Nanobody design against a DUF4348 protein

The target is a DUF4348 domain-containing protein from Chryseobacterium, possibly a single domain of it.

Target sequence: MKTIFLFLLLISCNPEKKEVVQEDYSKLIEIALNICPEVEKYYHFEIEERRTINLLSGKNSPLIGTIMCFDYKVNYGKKYQNNNSTWIEIRNYKKISANEFYLLYKIENEGVFVETTIKNSDGKWRTDDCKISETKSK

Starting nanobody, numbered sequentially along the chain: EVQLQESGGGLVQAGGSLRLSCAASGSSVSDYGIGWYRQAPGKQREVVAVITILGIIKYVDSVKGRFTISRDNAKNTVYLQMNSLKPEDTAVYYCNVWTPDDPDYDEWGKGTLVTVSS

Structure prediction before any mutation:
Amino acid sequence: MKTIFLFLLLISCNPEKKEVVQEDYSKLIEIALNICPEVEKYYHFEIEERRTINLLSGKNSPLIGTIMCFDYKVNYGKKYQNNNSTWIEIRNYKKISANEFYLLYKIENEGVFVETTIKNSDGKWRTDDCKISETKSK
Amino acid sequence: EVQLQESGGGLVQAGGSLRLSCAASGSSVSDYGIGWYRQAPGKQREVVAVITILGIIKYVDSVKGRFTISRDNAKNTVYLQMNSLKPEDTAVYYCNVWTPDDPDYDEWGKGTLVTVSS
């Protein structure tokens, strides 16, 4: 039995390649970013500079078009800039099904991780799962 | 680095049960998100079950009530108990872990084949 078969299976078992089957995650991520009202306070929008929101991208980040975070447009960027604006990083995401999506993201300014699942029923997106952790920022 | 090794796959009759295991080595995965995915021939890989970083548990609808994801942190091992198996469950099953600290960290096992015969 050839070791090559097992090795080829490992190579072919990569996570979904965004370049080959690229789906626009803008709607799902926008919904997930806005669905937990208790998260809004961590943005500190009373501070003018925090109303400029930047999304950090990593090597495995989804392709995201134009989205809003609460009342503010999200700027898609590849590189952190040390200014007093808001920086968000998507740390993981999963399409659980056509109607269910998981998002894990960090609000870098506060060292806060946010985790939510959203589910669509009859055209309406809802969540029962908004979890926030400040201790995982380390 | 975490290294993942699945086991417990095989050939089983419809209606039967299997328990898949995923042994993690290199470091503890107790604070990680963990999941099982599967890929049937000619299909895209799909989520089967996850336990997220902060403990949210989700299953794809087709396995709800039949499959159970769990972990044993003392053994650094992730499980998928599969009951009432159907031919449609035939696939290569993969263990996956992720961490909140590194967005590029997404480790996968090598896979274990499950074949459910009618």
């Amino acid at each position: 039995m050839k070791t090559i078969f097992l090795f080829l299976l490992l190579i072919s078992c990569n996570p979904e390649k965004k370049e080959v089957v690229q789906e626009d995650y803008s709607k799902l991520i926008e919904i997930a970013l806005n669905i937990c009202p208790e998260v809004e306070k961590y943005y500190h929008f009373e501070i003018e500079e925090r109303r400029t929101i930047n999304l950090l991208s990593g090597k495995n980040s989804p392709l995201i078009g134009t989205i809003m975070c609460f009342d503010y447009k999200v700027n898609y960027g590849k590189k952190y800039q040390n200014n007093n604006s808001t920086w968000i990083e998507i740390r993981n995401y999963k399409k659980i099904s056509a109607n269910e999506f998981y998002l894990l993201y960090k609000i870098e300014n506060e060292g806060v991780f946010v985790e939510t699942t959203i589910k669509n029923s009859d055209g309406k997106w809802r969540t029962d799962d908004c979890k926030i952790s400040e201790t995982k920022s380390k | 680095e975490v290294q993942l090794q699945e086991s417990g796959g095989g050939l089983v009759q419809a209606g039967g049960s299997l328990r898949l295991s995923c042994a993690a080595s290199g470091s503890s995965v107790s604070d990680y998100g963990i999941g099982w995915y599967r890929q049937a021939p000619g299909k895209q890989r799909e989520v089967v079950a996850v336990i997220t970083i902060l403990g949210i548990i989700k299953y794809v609808d087709s396995v709800k009530g039949r499959f159970t994801i769990s972990r044993d942190n003392a053994k650094n091992t992730v499980y998928l108990q599969m009951n009432s198996l159907k031919p449609e469950d035939t696939a290569v099953y993969y263990c996956n872990v992720w961490t909140p600290d590194d967005p590029d960290y997404d480790e996968w096992g090598k896979g274990t084949l499950v074949t459910v015969s009618s």

All structures and statements about binding here come from computation, not experiment.

1. P103N changes the binder's Pro103, a CDR3 residue that rests against target Glu89 and Arg91. With this mutation present, the binder's hold is predicted to loosen greatly relative to the starting design, which remains the reference. The mutant cannot be placed reliably on the target. Proline restricts the backbone, so a flexible, polar asparagine may cost the loop both its shape and a nonpolar contact.

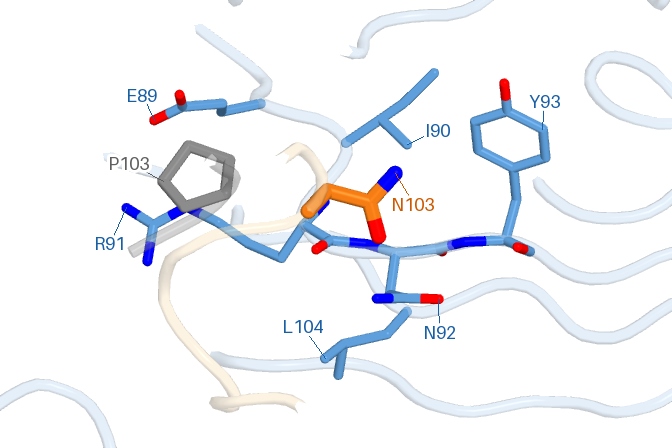
P103N overlaid on the earlier pose near target Glu89 and Arg91, with the old side chain gray, the new one orange and target residues blue. In every panel, a dashed line is a polar contact in that particular model; the description keeps to bonds found in a majority of the models.

2. T52K replaces Thr52 in CDR2, which lies against target Tyr102 and hydrogen-bonds to target Glu115. Scored against the reference, the mutant's predicted binding is judged far worse, and no dependable pose emerges. Lysine could in principle pair with the glutamate, but its long chain probably fits poorly where a compact threonine sits.

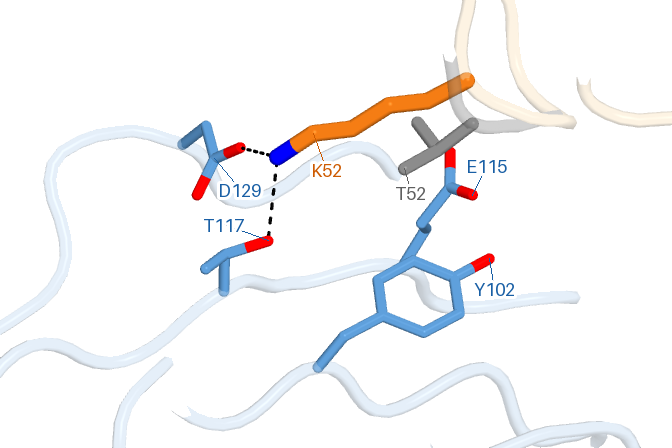
T52K with target Tyr102, Glu115 and Thr117.

3. I53T alters the next CDR2 residue, Ile53, whose backbone hydrogen-bonds to target Glu115. If we introduce it, we expect much looser binding, with the binder's position left uncertain. Threonine can make the same backbone bond, so the contacts do not explain the loss. The larger, nonpolar isoleucine may help the loop keep its shape.

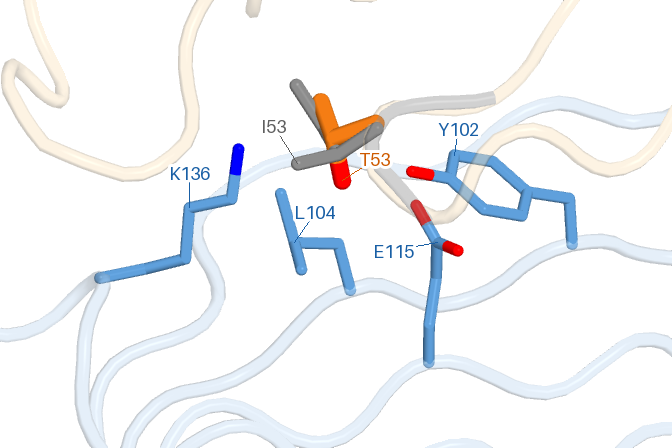
I53T overlaid on the earlier pose, beside target Tyr102, Leu104 and Glu115.

4. P103Y puts an aromatic ring in place of the CDR3 proline that touches target Glu89 and Arg91. The modelled interaction loses strength against the reference. Tyr103 meets target Ser61, Pro62, Ile90 and Tyr93, and the pose shifts. Binder Ile53 and Leu54 gain contact with target Leu104, but the hydrogen bonds from binder Tyr37 to target Lys94 and from the Ile53 backbone to target Glu115 disappear. The ring seems to find new surface at the cost of the fit elsewhere.

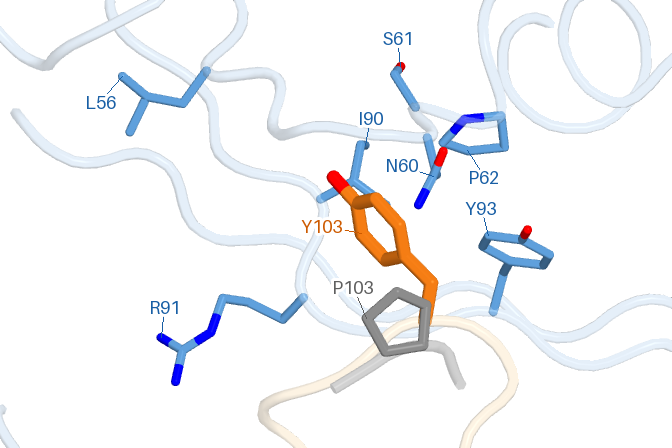
P103Y with the old binder overlaid on the new pose, near target Ser61, Pro62, Ile90 and Tyr93.

5. D31N removes the charge from Asp31 in CDR1, which has no lasting contact with the target. With asparagine here, the binder's grip is predicted to hold about level, and the reference is unchanged. Asn31 makes no consistent contact either, which is probably why the swap matters little.

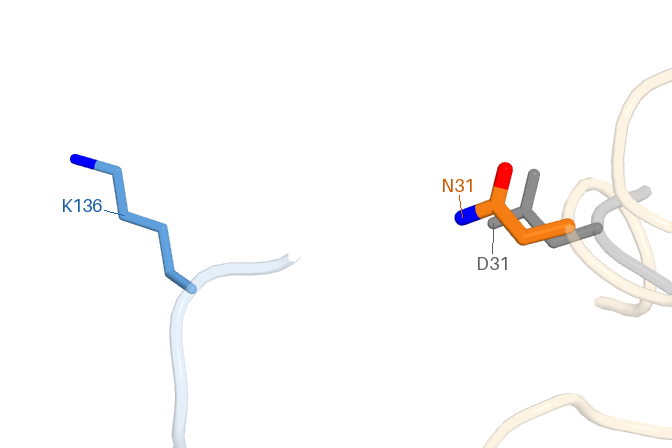
D31N and target Lys136.

6. T52I exchanges the CDR2 threonine that touches target Tyr102 and bonds to Glu115 for another beta-branched residue. Compared with the reference, computed binding is judged far worse, and the complex has no trustworthy arrangement. Isoleucine is bulkier and has no hydroxyl to offer the glutamate. Either difference could account for the result.

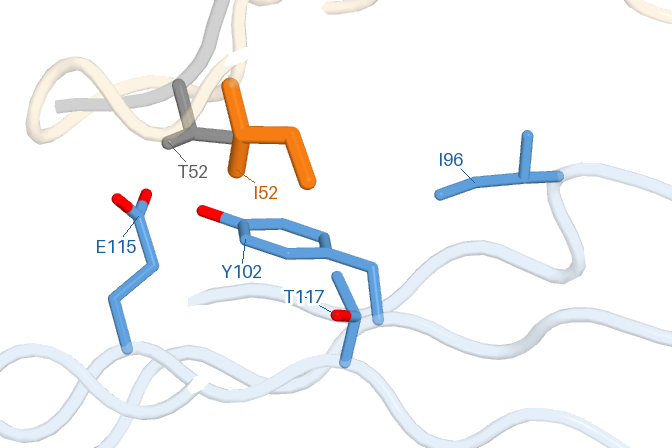
T52I among target Ile96, Tyr102, Glu115 and Thr117.

7. L54Y enlarges Leu54 in CDR2, which bonds through its backbone to target Glu115 and nestles against Glu115, Lys131, Ile132 and Ser133. On introducing it, we see much weaker predicted binding and no settled pose. A rigid aromatic ring plausibly fits this patch of target strands less well than a branched aliphatic chain.

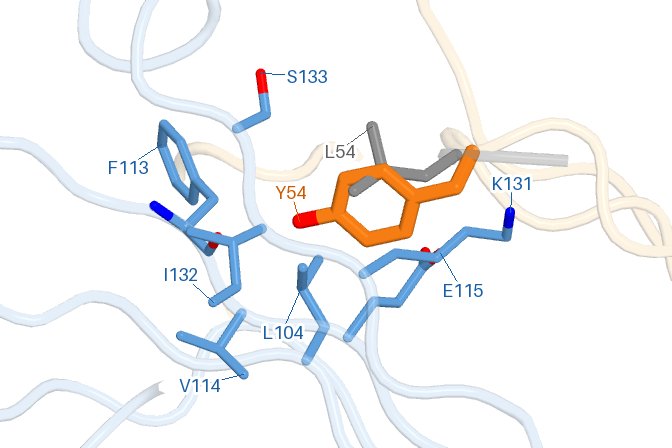
L54Y overlaid on the earlier pose, with target Glu115, Lys131, Ile132 and Ser133.

8. Y105D turns Tyr105, a CDR3 residue with no persistent target contact, into an acid. The predicted interaction gains strength, and this mutant becomes the reference. Asp105 makes no regular contact either, but the pose moves. Binder Tyr37 trades its hydrogen bond to target Lys94 for one to the backbone of target Ile96, while binder Thr52 settles against target Glu115 and Leu54 against target Leu104. Binder Lys58 leaves target Ile96, and binder Lys64 moves away from the like charge of target Lys119. The benefit appears indirect, perhaps through the conformation or charge of CDR3.

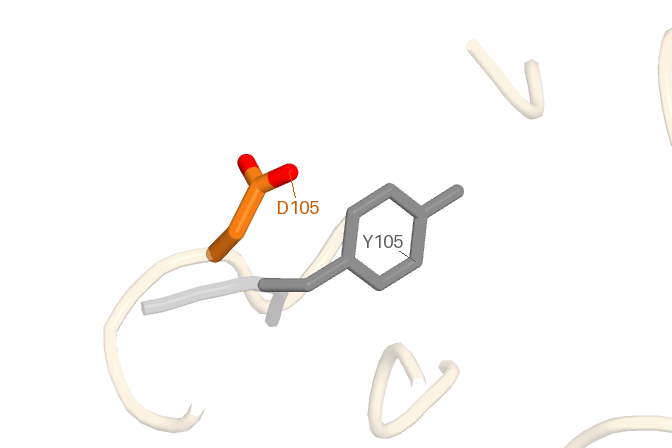
Y105D with the old binder overlaid on the new pose and no target residue near enough to draw.

9. T52S, made like the following mutants on the Y105D reference, trims a methyl group from Thr52. That residue now leans on target Tyr102 and Glu115 and still hydrogen-bonds to the latter. Provided serine is present, the hold is expected to loosen sharply, and no reliable pose is found. The hydroxyl alone is apparently not enough. Threonine's methyl may fill space and orient the bond.

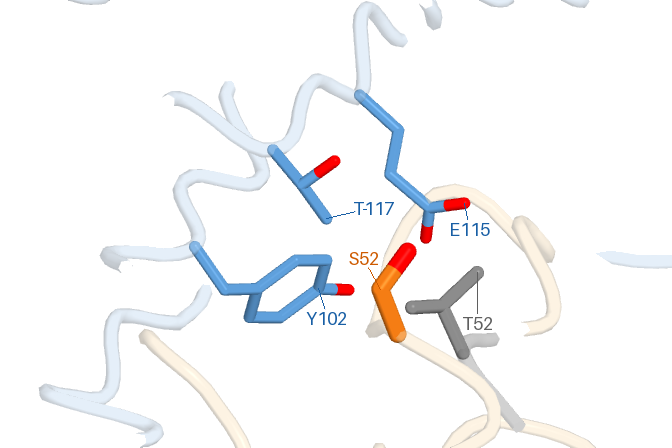
T52S overlaid on the earlier pose, next to target Tyr102, Glu115 and Thr117.

10. L54Y is tried in the new background, where Leu54 touches target Leu104, Glu115, Lys131, Ser133 and Lys136 and makes backbone bonds to Glu115 and Lys131. Against the reference, its modelled binding is rated far worse, again without a dependable placement. The shifted pose seems no more able to accommodate tyrosine than the original.

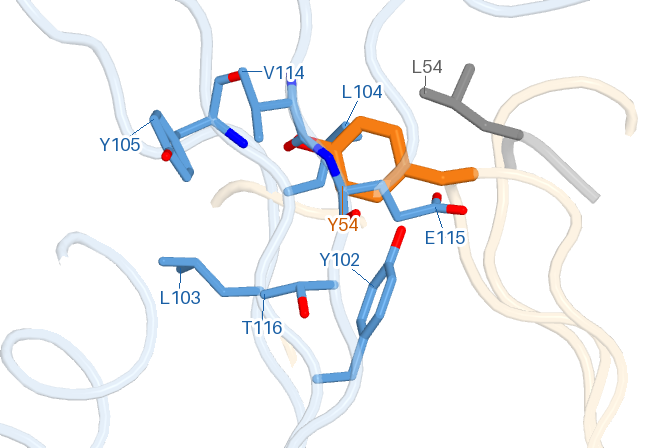
L54Y overlaid on the earlier pose, near target Tyr102, Leu104 and Glu115.

11. K58A shortens Lys58 in CDR2, which contacts target Glu100 and Thr117 and forms salt bridges with Glu100 and Asp129. If we make this change, we expect far looser binding, and the pose becomes uncertain. Alanine has neither the reach nor the charge to engage these acids, so the lysine probably serves as an electrostatic anchor.

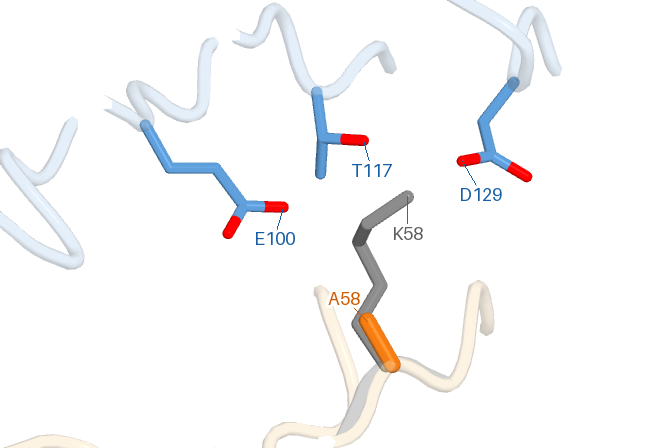
K58A overlaid on the earlier pose, with target Glu100, Thr117 and Asp129.

12. T52I is tested in the Y105D background, again replacing the threonine that contacts target Tyr102 and bonds to Glu115. The computed interaction loses a great deal of strength against the reference and yields no credible pose. With lysine, isoleucine and serine all faring badly, the site appears to need threonine's size and hydroxyl together.

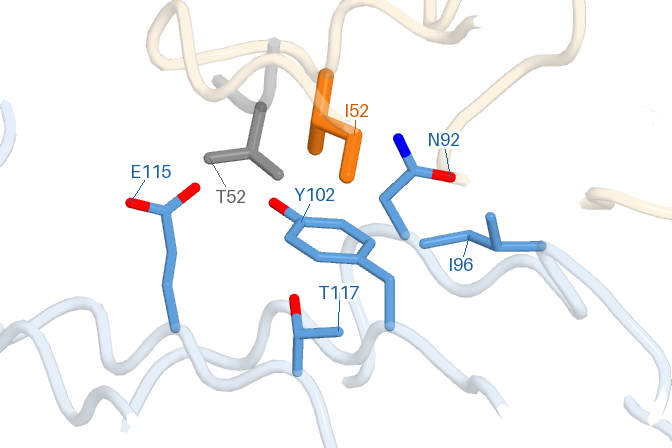
T52I with target Asn92, Tyr102, Glu115 and Thr117.

13. I56H replaces Ile56 in CDR2, which lies across target Glu115, Asp129 and Lys131. With histidine in place, the hold is predicted to weaken severely, and the binder's location is unresolved. Although these neighbors are charged, their side chains have nonpolar stems. Isoleucine probably covers these better than a flat, polar ring does.

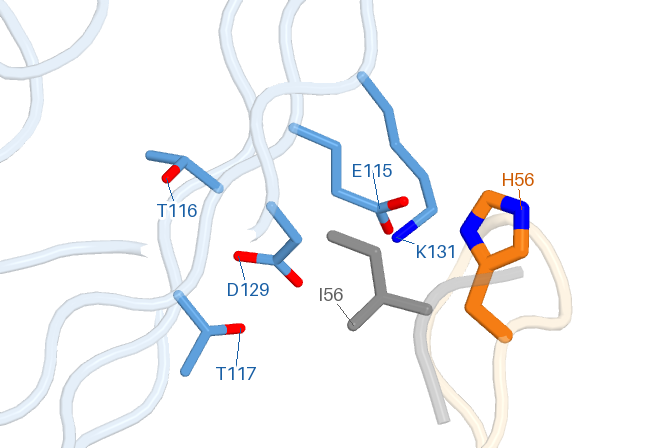
I56H beside target Glu115, Thr117, Asp129 and Lys131.

14. D106S removes the charge of Asp106 in CDR3, which forms a salt bridge with target Lys94 in the reference. Its predicted binding is judged about equivalent, and the mutation is not carried forward. Ser106 has no stable target contact, but binder Asp105 takes over the bridge to Lys94, which may offset the loss. Binder Tyr37 loses its bond to the target Ile96 backbone, and Pro103 parts from target Tyr93.

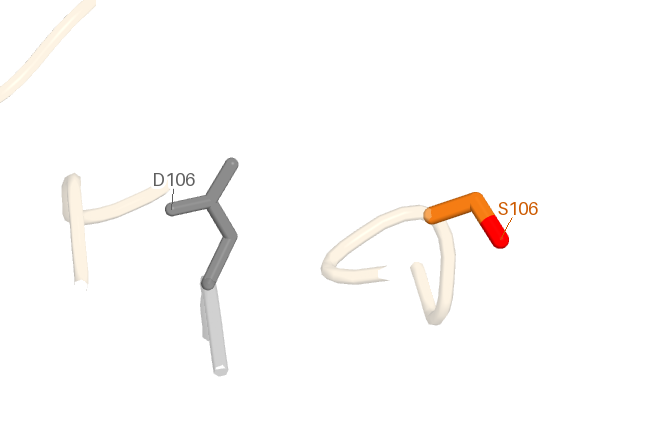
D106S with the old binder overlaid on the new pose and no target residue within drawing range.

15. L54F puts phenylalanine in place of the leucine that spans target Leu104, Glu115, Lys131, Ser133 and Lys136. If we introduce it, we see looser binding in the prediction. Phe54 keeps the backbone bond to Glu115 and touches Glu115, Lys131 and Ser133, but loses Leu104, Lys136 and the backbone bond to Lys131. The pose shifts, binder Trp98 loses its backbone bond to target Asn92, and binder Lys64 returns toward target Lys119. The drop is smaller than with tyrosine, suggesting that the ring fits poorly and a hydroxyl adds to the problem.

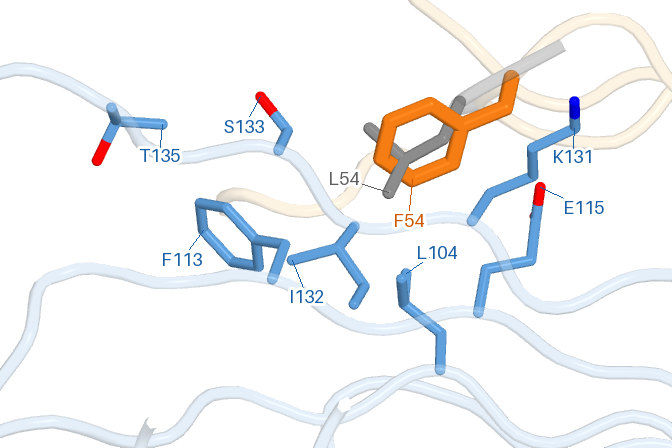
L54F with target Leu104, Glu115, Lys131 and Ser133.

16. D106H swaps the aspartate paired with target Lys94 for histidine. The modelled interaction is far weaker than that of the reference, and no convincing pose remains. Losing this salt bridge is unlikely to be the whole cause, since serine is tolerated. The larger ring may disturb CDR3 or stop Asp105 from stepping in.

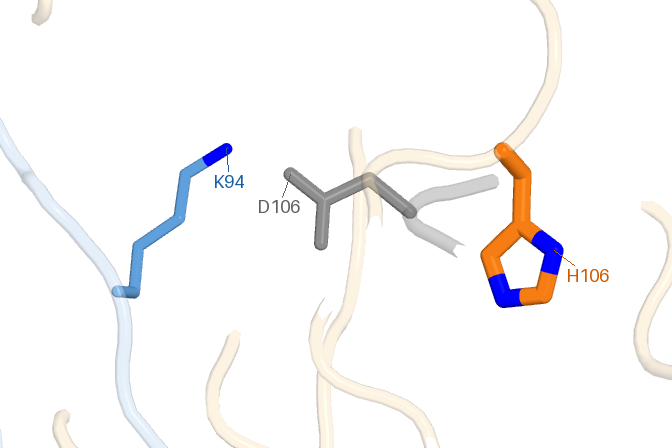
D106H overlaid on the earlier pose, near target Lys94.

17. G33A adds a methyl group to Gly33 in CDR1, which only grazes target Asn92. With alanine present, the hold is predicted to tighten, and the mutant becomes the reference. Ala33 just brushes target Tyr102. Elsewhere, binder Ile56 gains contact with target Thr117 and Lys58 forms a salt bridge with target Asp128. Against that, binder Lys64 nears target Lys119 again, Tyr37 loses its bond to the target Ile96 backbone, and Leu54 loses target Leu104 and its backbone bond to Lys131. These mixed changes do not clearly explain the gain, though alanine may stiffen the backbone.

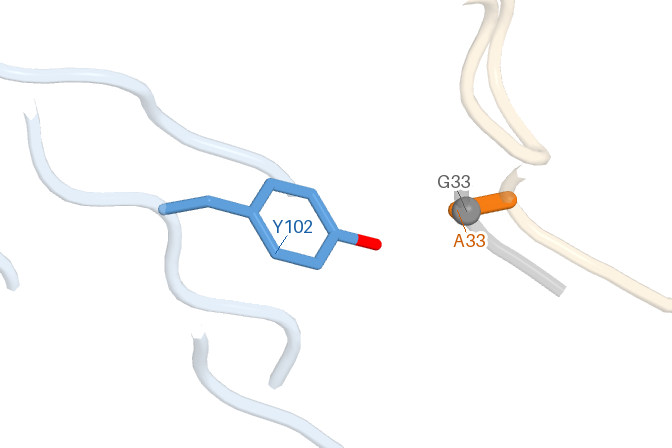
G33A and target Tyr102.

The best design overall is G33A+Y105D. Its predicted binding is far better than that of the starting nanobody, although confidence in the modelled interface is only moderate.

Final sequence: EVQLQESGGGLVQAGGSLRLSCAASGSSVSDYAIGWYRQAPGKQREVVAVITILGIIKYVDSVKGRFTISRDNAKNTVYLQMNSLKPEDTAVYYCNVWTPDDPDDDEWGKGTLVTVSS

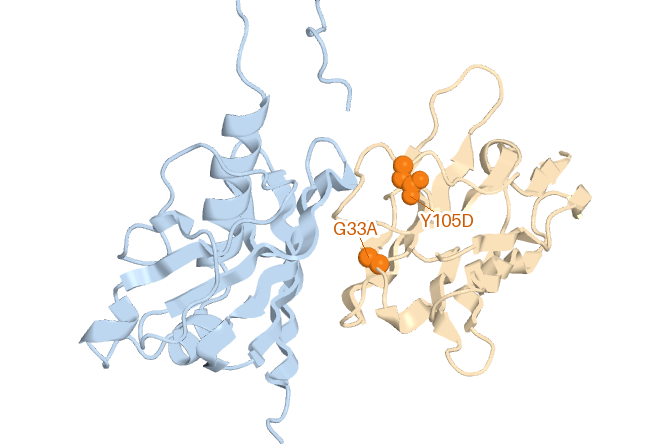
The whole final complex, with the target pale blue, the binder pale orange and the side chains that differ from the start as orange spheres.

The predictions favor a binder that sets a closely fitted CDR2 against the target's strands around Glu115. Threonine at binder position 52 supplies a compact side chain against target Tyr102 and a hydrogen bond to Glu115, which the backbones of Ile53 and Leu54 also engage. Positions 53, 54 and 56 favor branched aliphatic residues, with Leu54 covering target Phe113, Lys131 and Ser133 and Ile56 covering Thr117, Asp129 and Lys131. Position 58 favors a long, positive side chain that reaches target Glu100 and Asp128 or Asp129.

In CDR3, Trp98 lays its ring over target Lys94, Ile96 and Tyr102, Pro100 meets target Asn92, and the Asp101 backbone bonds to target Asn60, though no mutant tests these positions. Proline is preferred at 103. The predicted gains come from alanine at 33 and aspartate at 105, both at the margin of the interface, while D31N and D106S make little difference.

The predictions argue against lysine, isoleucine or serine at 52, threonine at 53, aromatic rings at 54, histidine at 56 or 106, alanine at 58, and asparagine or tyrosine at 103. Binder Lys64 still sits near target Lys119, a possible repulsion that no mutation addresses directly.